Target: Transcription elongation factor GreAB (the sequence may cover only one domain)

Target sequence: MTDRLKQDVDRLIDTDFQDVAALSAQLQTQFGPRQSQEAMVVRVGQGGALAGAALQRIELRSTQDAPSHATLVLDFSAPGPALEDVPWPDALLYPPRPDAAGSSAYWSLQRGQVTVILGLTKDQANLSFITISKQ

Starting binder sequence: NEIEEELEKEDQKLFDELYELWKENKGKGEKKVSEKLSKEVEKEKDKEKYLERLLEAVFRRLGEYGSNSDIYDFYFILKIVIRRKLKKLRQ

The two are predicted to dock like this:
Amino acid sequence: MTDRLKQDVDRLIDTDFQDVAALSAQLQTQFGPRQSQEAMVVRVGQGGALAGAALQRIELRSTQDAPSHATLVLDFSAPGPALEDVPWPDALLYPPRPDAAGSSAYWSLQRGQVTVILGLTKDQANLSFITISKQ
Amino acid sequence: NEIEEELEKEDQKLFDELYELWKENKGKGEKKVSEKLSKEVEKEKDKEKYLERLLEAVFRRLGEYGSNSDIYDFYFILKIVIRRKLKKLRQ
Repeated sequence: MTDRLKQDVDRLIDTDFQDVAALSAQLQTQFGPRQSQEAMVVRVGQGGALAGAALQRIELRSTQDAPSHATLVLDFSAPGPALEDVPWPDALLYPPRPDAAGSSAYWSLQRGQVTVILGLTKDQANLSFITISKQ
Repeated sequence: NEIEEELEKEDQKLFDELYELWKENKGKGEKKVSEKLSKEVEKEKDKEKYLERLLEAVFRRLGEYGSNSDIYDFYFILKIVIRRKLKKLRQ
């Protein structure tokens, strides 16, 4: 899991998020058409997996005026993959926000203009979601 | 330090007010949030530094909430609003 997770996420980091076909292949998904939600332009993925784990929700979020500033939102089907070790030694762990119900701990990773958030379940044993934001 | 802690409290109070405004104005929430934020920005001496501080805080919030939640969607919209204001300032 850990080596596979690192490989797959690193590959997404290196992928142009305007290349929807490449994203579809990597995520084993089929993105629908662009839909506008206020300022946000969204494509919804149907089905999919990352690192051998099923995804219950895949969204590619961007804007009309900055399409290269896109965010990939990946929610794992519960339970998400177990995470014993974070495979990036420079990732930083942040605690849950104490006065916010539903807040959970997360790992944050920065690669140049790309930010990766690995959201954890409440007990911190599993990945709940990953977001990858390109600037 | 105490200054950074007080700024974080003030910023969070603003975010909470913007979130309620966004929720109350279905379909027009982004516009209302942008208008209120512009009024706050006008009070600041260094508008770019202020918006950069808010953007960093918004980015942290996007890690703190489940990506399948209304509050995550709000912070995502707020991120877009702040970035557009920064782009305009830097022209």

Every structure here is a computer model, and every effect on binding is predicted by scoring those modelled interfaces; nothing is measured.

## Candidate 1

Q: The starting design is the current lead. Four substitutions arrive together: Lys28 to Arg, Gly29 to Gln, Arg60 to Ala and Ser67 to Asp. In the lead, Lys28 and Arg60 only graze the target, at Glu38 and Tyr106. Gly29 makes a backbone hydrogen bond to the target's Glu38. Ser67, in a loop, bonds through its backbone to the target's Arg57, hydrogen-bonds to Asp75 and packs on Phe129. Please excuse the basic question, but what does this set do to predicted affinity for the target?

A: Reduces it, by a large margin, so the lead stays. Gln29 keeps the backbone bond, but Asp67 merely grazes the target's Arg57 and Asp75. Elsewhere, binder Trp22 and Glu64 each lose a hydrogen bond. One likely contributor is repulsion between Asp67 and the target's Asp75, both negative, though four changes made together cannot be separated.

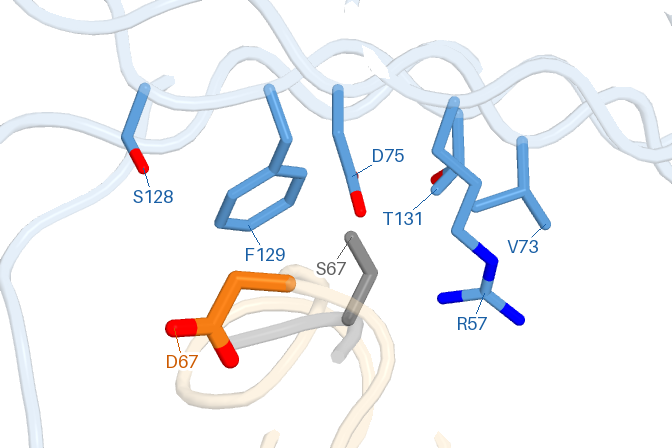
Ser67 to Asp, with the old side chain in gray, the new one in orange and target residues including Arg57, Asp75 and Phe129 in blue. The close-ups each come from a single predicted structure, whose polar contacts are dashed; the discussion ignores those that don't recur across predictions.

## Candidate 2

Q: The substitutions are Gly27 to Leu, Glu30 to Gln, Leu62 to Ala and Arg84 to His. Gly27 grazes the target's Glu38, and Leu62 has no steady target contact. Glu30 packs on the target's Glu38 and Ala39, bonds to the backbone of Ala39 and makes a backbone bond to Glu38, despite the like charge there. Arg84 packs on Ala39 and forms a salt bridge with Asp65. In which direction does the set push predicted binding?

A: Downward, and far. The model offers no placement reliable enough to read new contacts from, and the lead is unchanged. Histidine is often uncharged, so it may be a poorer partner than arginine for the target's Asp65, but nothing here shows which substitution does the harm.

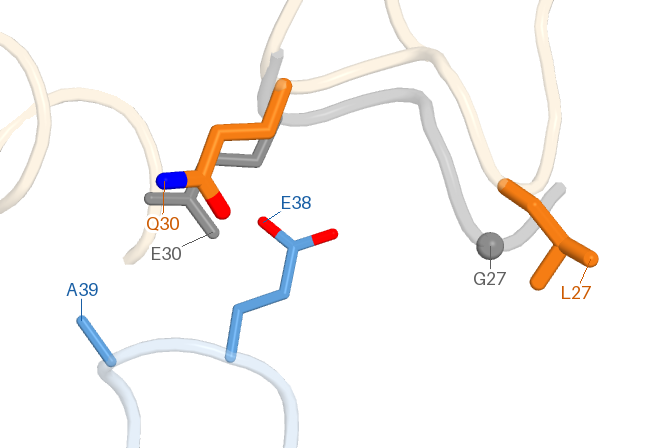
Glu30 to Gln and Gly27 to Leu, shown with the target's Glu38 and Ala39.

## Candidate 3

Q: Two neighbors change: Glu64 to Ala and Tyr65 to Phe. Glu64, on helix 3, packs on the target's Arg97 and Tyr106, with backbone bonds to Ser103 and Ser104. Tyr65, in the loop that follows, packs on the target's Ala100. Is this variant predicted to be a weaker or stronger partner for the target?

A: Apparently neither; it comes out about level, and the lead is kept. Ala64 still packs on the target's Arg97 and Tyr106 and still pairs with Ser104, but its bond to Ser103 is gone. Phe65 packs on Ala100 and now Ser103 as well. Binder Lys28 gains a backbone bond to the target's Glu38, while Trp22 loses its bond there. Keeping an aromatic ring at 65 may help hold things even.

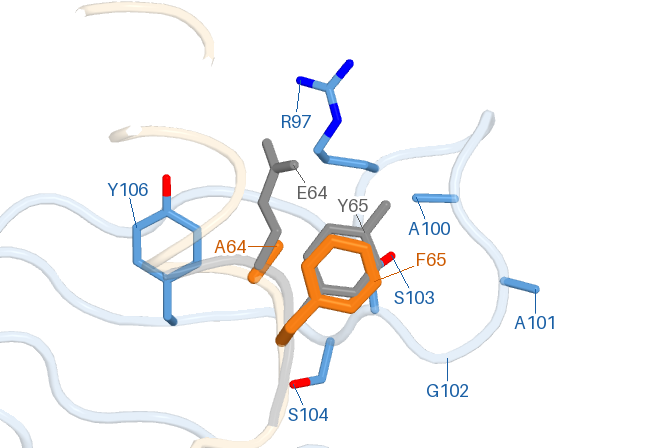
Glu64 to Ala and Tyr65 to Phe, beside target residues including Arg97, Ala100, Ser103 and Tyr106.

## Candidate 4

Q: Now come Gln12 to Glu, Glu64 to Asp, Tyr65 to Phe and Tyr75 to Phe. Gln12 barely reaches the target's Arg97, and Tyr75 has no steady target contact. Glu64 packs on Arg97 and Tyr106 and makes backbone bonds to Ser103 and Ser104, while Tyr65 packs on Ala100. Predict the consequence for target engagement.

A: Probably weaker engagement, so this set is dropped. Yet Glu12 and Asp64 both form salt bridges with the target's Arg97, and Asp64 keeps its backbone bonds to Ser103 and Ser104. What disappears is the packing of residue 64 on Tyr106, perhaps because aspartate is shorter than glutamate. The contacts do not fully explain the decline.

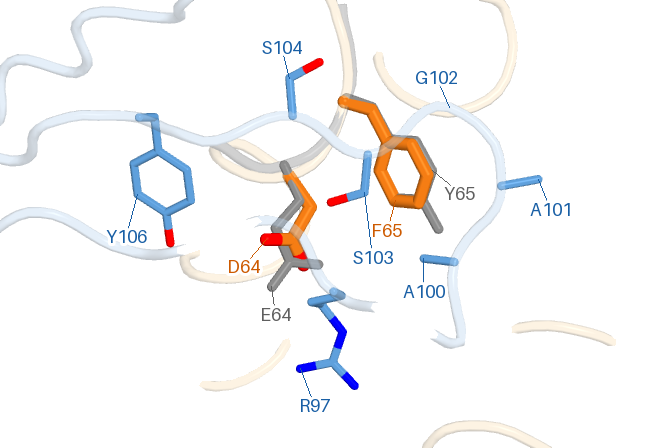
Glu64 to Asp and Tyr65 to Phe, beside target residues including Arg97, Ala100, Ser103 and Tyr106.

## Candidate 5

Q: A single substitution: Arg83 to Gln. Arg83 sits on helix 4, where it packs on the target's Gln135 and hydrogen-bonds to it. Please excuse the basic question, but what does this change do to predicted affinity?

A: Raises it, plainly, and the design with Gln83 becomes the current lead. Oddly, Gln83 only skims the target's Gln135, so a visible contact is lost while the prediction improves. Because nothing else is altered, the gain belongs to this substitution, but the contacts do not explain it.

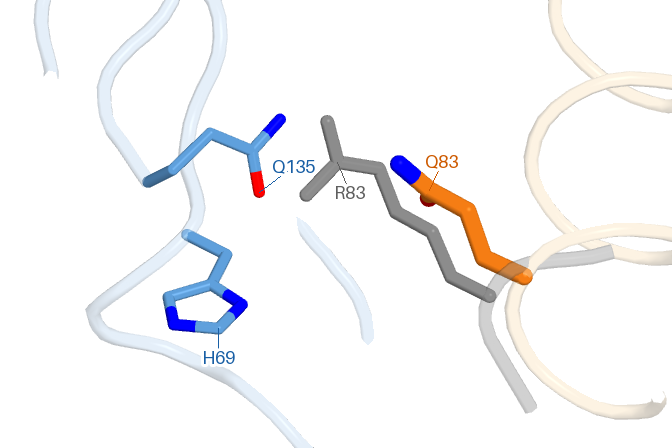
Arg83 to Gln, with the target's His69 and Gln135.

## Candidate 6

Q: Another single substitution: Glu64 to Lys. In the current lead, Glu64 packs on the target's Arg97, Ser103 and Tyr106, forms a salt bridge with Arg97, hydrogen-bonds to Ser103 and pairs backbone to backbone with Ser104. In which direction does the swap push predicted binding?

A: Downward, by a wide margin, and Glu64 stays in the lead. The model no longer settles on a believable placement, so no new contacts can be described. The likely reason is charge: lysine puts a positive group where a negative one had faced the target's positive Arg97.

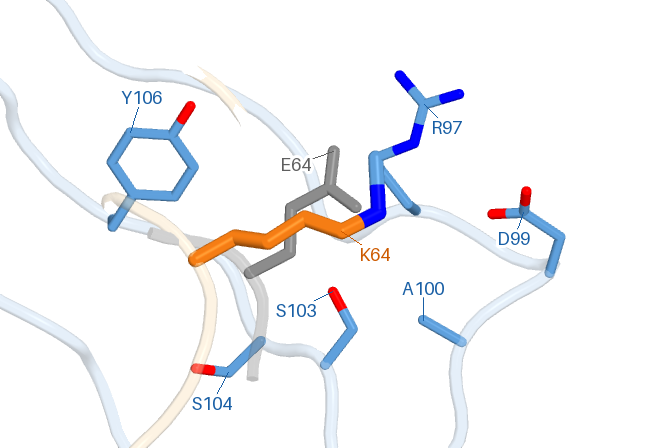
Glu64 to Lys, beside target residues including Arg97, Ser103, Ser104 and Tyr106.

## Candidate 7

Q: Two substitutions: Gly63 to Ala and Ser67 to Gly. Gly63, on helix 3, lightly touches the target's Ser104, Tyr106, Ile117 and Phe129. Ser67 has its backbone bond to Arg57, its hydrogen bond to Asp75 and its packing on Phe129. Is the variant predicted to be a weaker or stronger partner?

A: Stronger, it appears, and both changes are carried forward in a new lead. Ala63 packs on the target's Tyr106 and Ile117, while Gly67 makes backbone bonds to the target's Arg61 and Asp75. Nearby, Glu64 gains a backbone bond to Ser104, Tyr65 packs on Ser103 and Asn68 makes a backbone bond to Asp75. Alanine's small nonpolar side chain plausibly suits Tyr106 and Ile117, but the two shares of the gain cannot be divided.

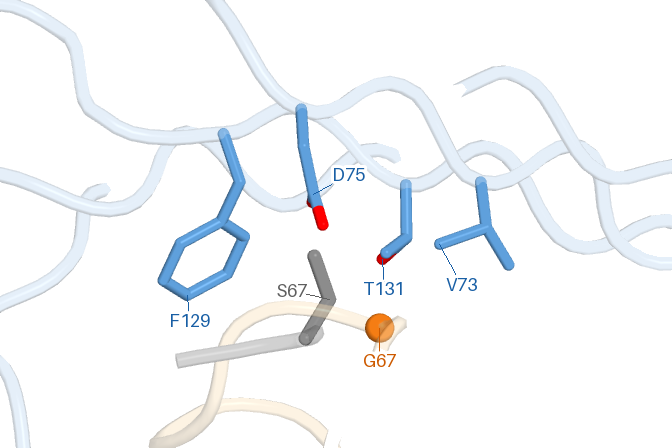
Ser67 to Gly, with the target's Val73, Asp75, Phe129 and Thr131.

## Candidate 8

Q: Glu64 to Gly, alone. In the new lead, Glu64 keeps its salt bridge with the target's Arg97, its packing on Arg97, Ser103 and Tyr106, its hydrogen bond to Ser103 and its backbone bonding to Ser104. Predict the consequence for target engagement.

A: Probably weaker engagement; the lead keeps Glu64. Only the backbone pairing with the target's Ser104 survives at this position. Binder Glu8 picks up a salt bridge with Arg97, and Tyr65 trades its bond to Arg97 for one to the backbone of Ala101, but this does not make up the loss. Glycine has no side chain to supply either the charge or the packing, which probably matters here.

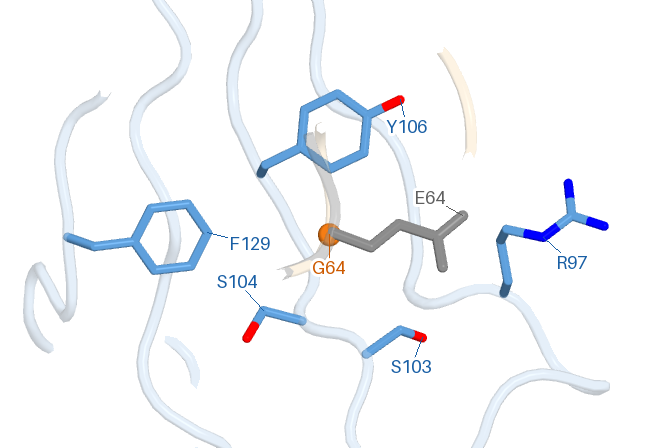
Glu64 to Gly, beside target residues including Arg97, Ser103, Ser104 and Tyr106.

## Candidate 9

Q: Gly67 to Ser, alone, which restores the starting residue within the current lead. Gly67 makes backbone bonds to the target's Arg61 and Asp75. What does the substitution do to predicted affinity?

A: Reduces it, so glycine stays. Ser67 packs on the target's Val73 and hydrogen-bonds to Asp75, and binder Gln83 gains a bond to Gln135. Against that, the backbone bond to Arg61 goes, and neighboring Asn68 loses its own backbone bond to Asp75. Losing those backbone bonds may cost more than the serine contacts return.

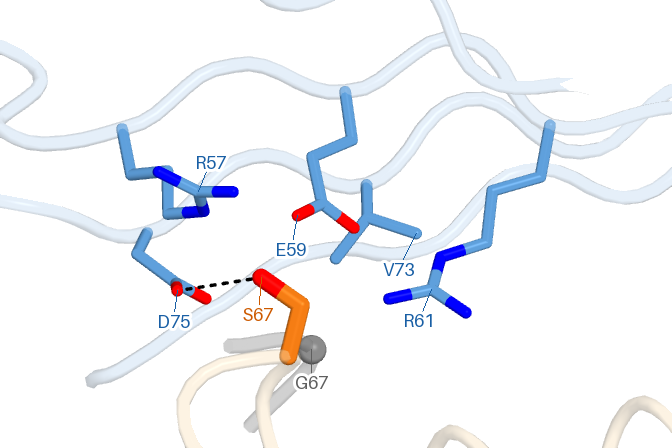
Gly67 to Ser, beside target residues including Arg61, Val73 and Asp75.

## Candidate 10

Q: Ile80 to Gln, alone. Ile80, on helix 4, packs on the target's Ala39, Met40 and Thr63. In which direction does this push predicted binding?

A: Downward, and the lead holds. Gln80 still packs on the target's Thr63 but no longer on Ala39 or Met40. Binder Gly67 and Asn68 also lose their backbone bonds to Asp75. A polar side chain is probably a poorer match than isoleucine for nonpolar Ala39 and Met40.

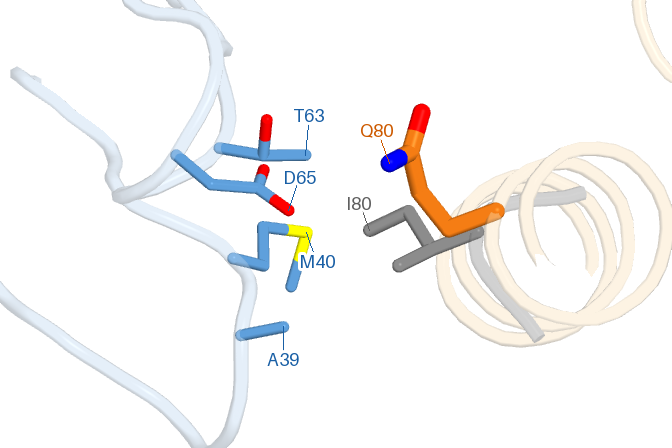
Ile80 to Gln, with the target's Ala39, Met40, Thr63 and Asp65.

## Candidate 11

Q: Four substitutions: Lys28 to Ala, Glu30 to Tyr, Arg61 to Ile and Glu64 to Asp. Lys28 grazes the target's Glu38. Glu30 packs on Glu38 and bonds to it and to the backbone of Ala39. Binder Arg61 packs on the target's Arg97 despite the like charge. Glu64 has its full set of contacts with Arg97, Ser103, Ser104 and Tyr106. Is this a weaker or stronger predicted partner?

A: Weaker, it appears, and much so; nothing is carried forward. The binder shifts on the target. Tyr30 packs on Ala39 without the former hydrogen bonds, Ile61 barely meets Arg97, and Asp64 keeps its salt bridge with Arg97 and its bond to Ser103 but loses Tyr106 and Ser104. Tyrosine cannot supply glutamate's negative charge, which may matter at 30, but no single culprit can be named.

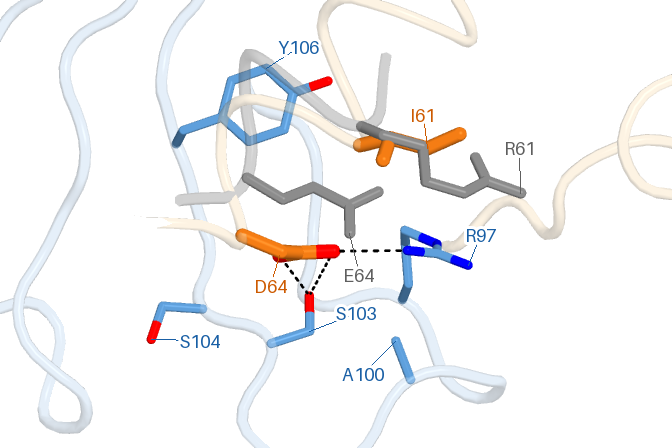
Glu64 to Asp and Arg61 to Ile, beside target residues including Arg97, Ser103, Ser104 and Tyr106.

## Candidate 12

Q: Leu54 to Ala joins Gly67 to Ser. Leu54, on helix 3, has no steady target contact; Gly67 makes its backbone bonds to the target's Arg61 and Asp75. Predict the consequence for target engagement.

A: Probably weaker engagement, leaving the lead as it was. Ser67 barely meets the target's Asp75, Asn68 loses its backbone bond to that residue, and Glu64 loses its hydrogen bond to Ser103 and its backbone bond to Ser104, though not every link to Ser104. Gly67 to Ser alone is already predicted to weaken this lead, so it may account for part of the drop; what Leu54 to Ala adds is unclear.

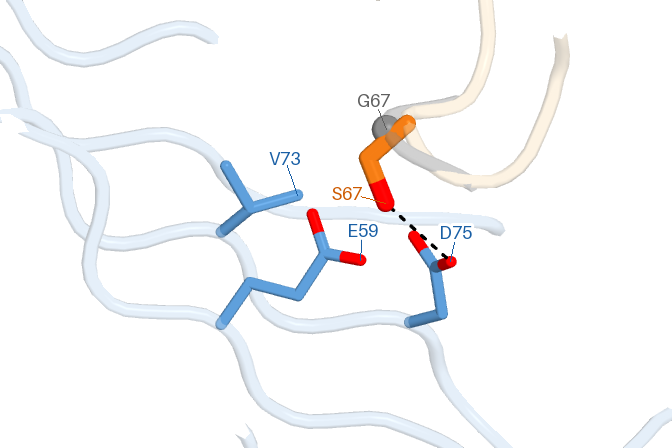
Gly67 to Ser, with the target's Glu59, Val73 and Asp75.

## Candidate 13

Q: The set is Lys28 to Arg, Glu64 to Ile, Tyr72 to His and Asp73 to Leu. Lys28 grazes the target's Glu38, and Glu64 keeps its usual contacts around Arg97. On helix 4, Tyr72 packs on the target's Arg61 and Val73, and Asp73 forms a salt bridge with that same Arg61. What does the set do to predicted affinity?

A: Reduces it severely, and the lead is untouched. Ile64 still packs on the target's Arg97, Ser103 and Tyr106 but has no polar bonds. His72 hydrogen-bonds to the target's Arg61, and Leu73 packs on Met40 instead. Tyr65 also loses its contacts with Arg97 and Gly102. A fair inference is that removing two negative charges that faced target arginines hurts, though the set hides each share.

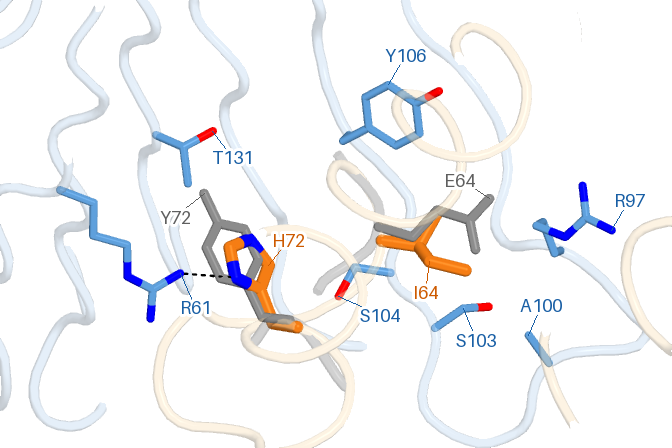
Glu64 to Ile and Tyr72 to His, beside target residues including Arg61, Arg97, Ser103 and Tyr106.

## Candidate 14

Q: Here are Arg60 to Tyr, Glu64 to Asp, Tyr65 to Glu and Asn68 to Arg. Arg60 grazes the target's Tyr106. Glu64 has its familiar contacts, Tyr65 hydrogen-bonds to Arg97 and packs on Gly102 and Ser103, and Asn68 packs on Arg57 with a backbone bond to Asp75. In which direction does the set push predicted binding?

A: Downward, by a lot, so it goes no further. Tyr60 does gain much, packing on the target's Tyr94, Pro95, Arg97 and Tyr106 and bonding to the backbone of Pro95. But Glu65 has no steady target contact, Asp64 loses Tyr106 and Ser104, and Gly67 loses both backbone bonds. Arg68 also sits near the target's Arg57, where like charges probably repel. The new tyrosine contacts do not rescue the whole.

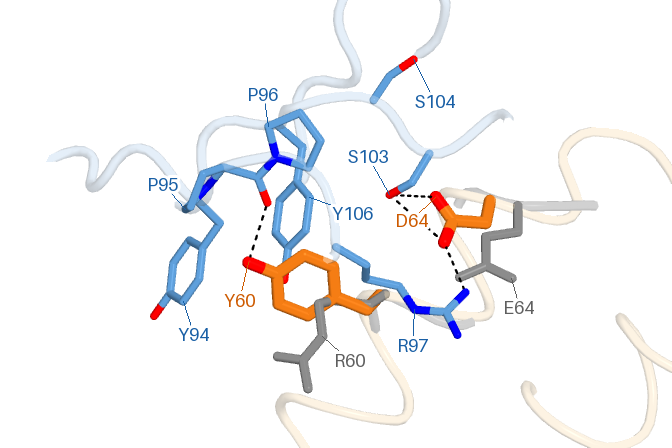
Glu64 to Asp and Arg60 to Tyr, with the old binder laid onto the new pose, beside target residues including Tyr94, Pro95, Arg97 and Tyr106.

## Candidate 15

Q: Gln12 to Tyr, Lys28 to Thr, Glu30 to Tyr and Gly67 to Leu come together. Gln12 and Lys28 graze the target's Arg97 and Glu38. Glu30 bonds to Glu38 and to the backbone of Ala39, and Gly67 makes backbone bonds to Arg61 and Asp75. Is the variant a weaker or stronger predicted partner?

A: Weaker, it appears, and by a large step; the lead remains. Tyr12 packs on the target's Arg97, and Tyr30 packs on Glu38 and Ala39 while keeping the backbone bond to Glu38. Leu67, however, only brushes Asp75, and Tyr65 loses its bond to Arg97. A nonpolar leucine is probably a poor neighbor for charged Asp75, but its share is not isolated.

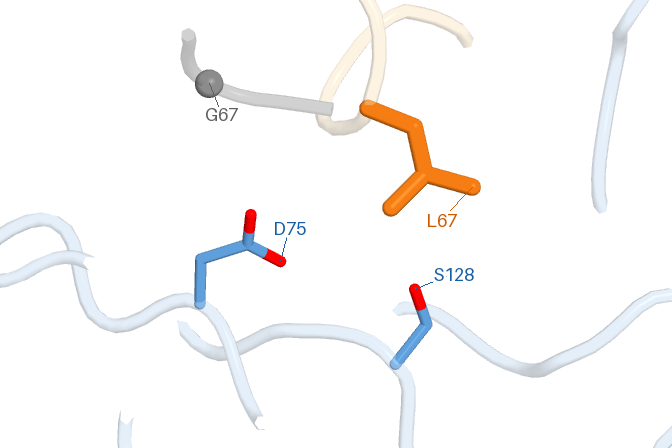
Gly67 to Leu, with the old binder laid onto the new pose and the target's Asp75 and Ser128.

## Candidate 16

Q: The four substitutions are Lys28 to Asn, Gly67 to Ser, Asn68 to His and Ser69 to Lys. Lys28 grazes the target's Glu38, Gly67 makes backbone bonds to Arg61 and Asp75, Asn68 packs on Arg57 and bonds through its backbone to Asp75, and Ser69 has no steady target contact. Predict the consequence for target engagement.

A: Probably stronger engagement, and all four enter a new lead. Ser67 makes only light contacts, and Asn28 still grazes Glu38. His68 packs on the target's Gly102 and bonds to its backbone. Lys69 packs on Arg57 and forms a salt bridge with Glu59, though the target's like-charged Arg61 is close. Tyr65 adds a bond to the backbone of Ala101. The opposite charges of Lys69 and Glu59 plausibly help, but the gain belongs to the group.

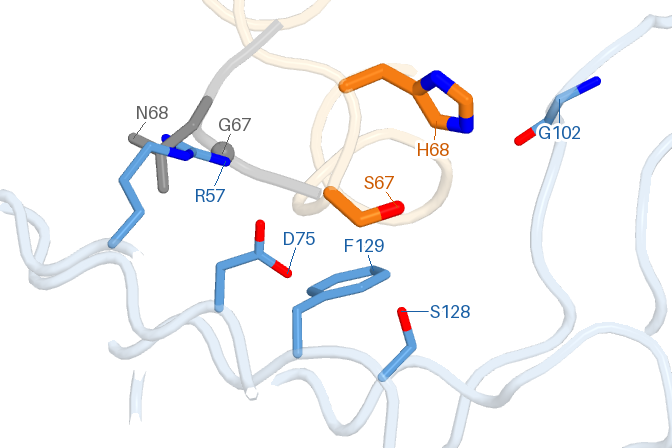
Gly67 to Ser and Asn68 to His, with the old binder laid onto the new pose, beside target residues including Arg57, Asp75 and Gly102.

## Candidate 17

Q: Tyr65 to Asp, alone. In the current lead, Tyr65 hydrogen-bonds to the target's Arg97 and to the backbone of Ala101, and packs on Gly102 and Ser103. What does the substitution do to predicted affinity?

A: Reduces it, by a large margin, so Tyr65 stays. Asp65 only brushes the target's Phe129. Nearby, Glu64 loses a backbone bond to Ser104, His68 its bond to Gly102 and Tyr72 its packing on Thr131. Aspartate lacks tyrosine's large aromatic ring, which probably costs the packing here.

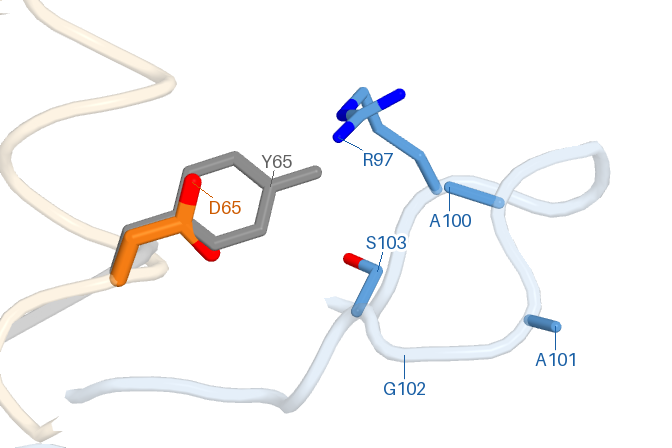
Tyr65 to Asp, beside target residues including Arg97, Ala101, Gly102 and Ser103.

## The overall best

The best design is Candidate 16, predicted to bind far more strongly than the starting design. It differs from the start by Lys28 to Asn, Gly63 to Ala, Asn68 to His, Ser69 to Lys and Arg83 to Gln; position 67 is serine again.

Final binder sequence: NEIEEELEKEDQKLFDELYELWKENKGNGEKKVSEKLSKEVEKEKDKEKYLERLLEAVFRRLAEYGSHKDIYDFYFILKIVIQRKLKKLRQ

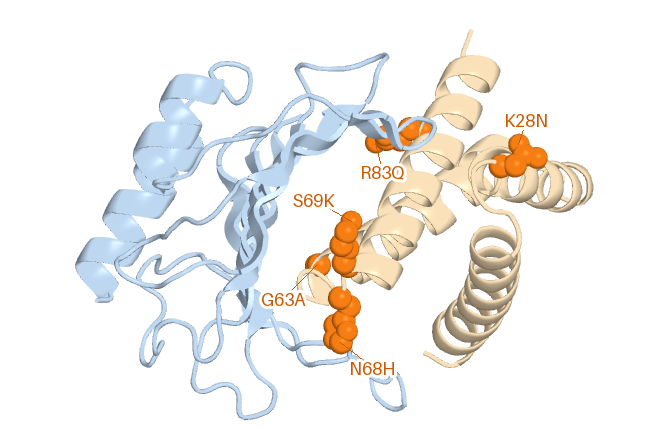
The whole final complex, with the target in pale blue, the binder in pale orange and the side chains that differ from the start as orange spheres.

## What this target wants from a binder

The predictions favor a negative, long side chain at 64, facing the target's Arg97 and Ser103. Glycine and lysine each weaken predicted binding on their own, lysine far more. Aspartate and isoleucine appear only in losing groups, while alanine beside Phe65 is roughly neutral in the starting design.

Position 65 favors an aromatic residue, with tyrosine the safest choice. Aspartate alone is strongly unfavorable, and glutamate fares badly in a group. At 80, a nonpolar side chain suits the target's Ala39 and Met40 better than glutamine does. At 83, glutamine is preferred to arginine for reasons the contacts leave open.

Other lessons are more tentative. Ala63, His68 and Lys69 all come from winning groups, with Lys69 offering a positive charge to the target's Glu59. Glu30, Asp73 and Arg84 make sensible polar contacts, and every set that replaces one of them loses, but none is tested alone. Position 67 depends on its surroundings: glycine beats serine in one lead, yet serine returns within a winning group.

What to avoid, on these predictions, is a positive charge at 64 or an acid at 65. An acid or a bulky nonpolar residue at 67 is also suspect. Nor should a new contact be trusted by itself: added partners for the target's Arg97 at position 12 appear only in designs predicted to be weaker.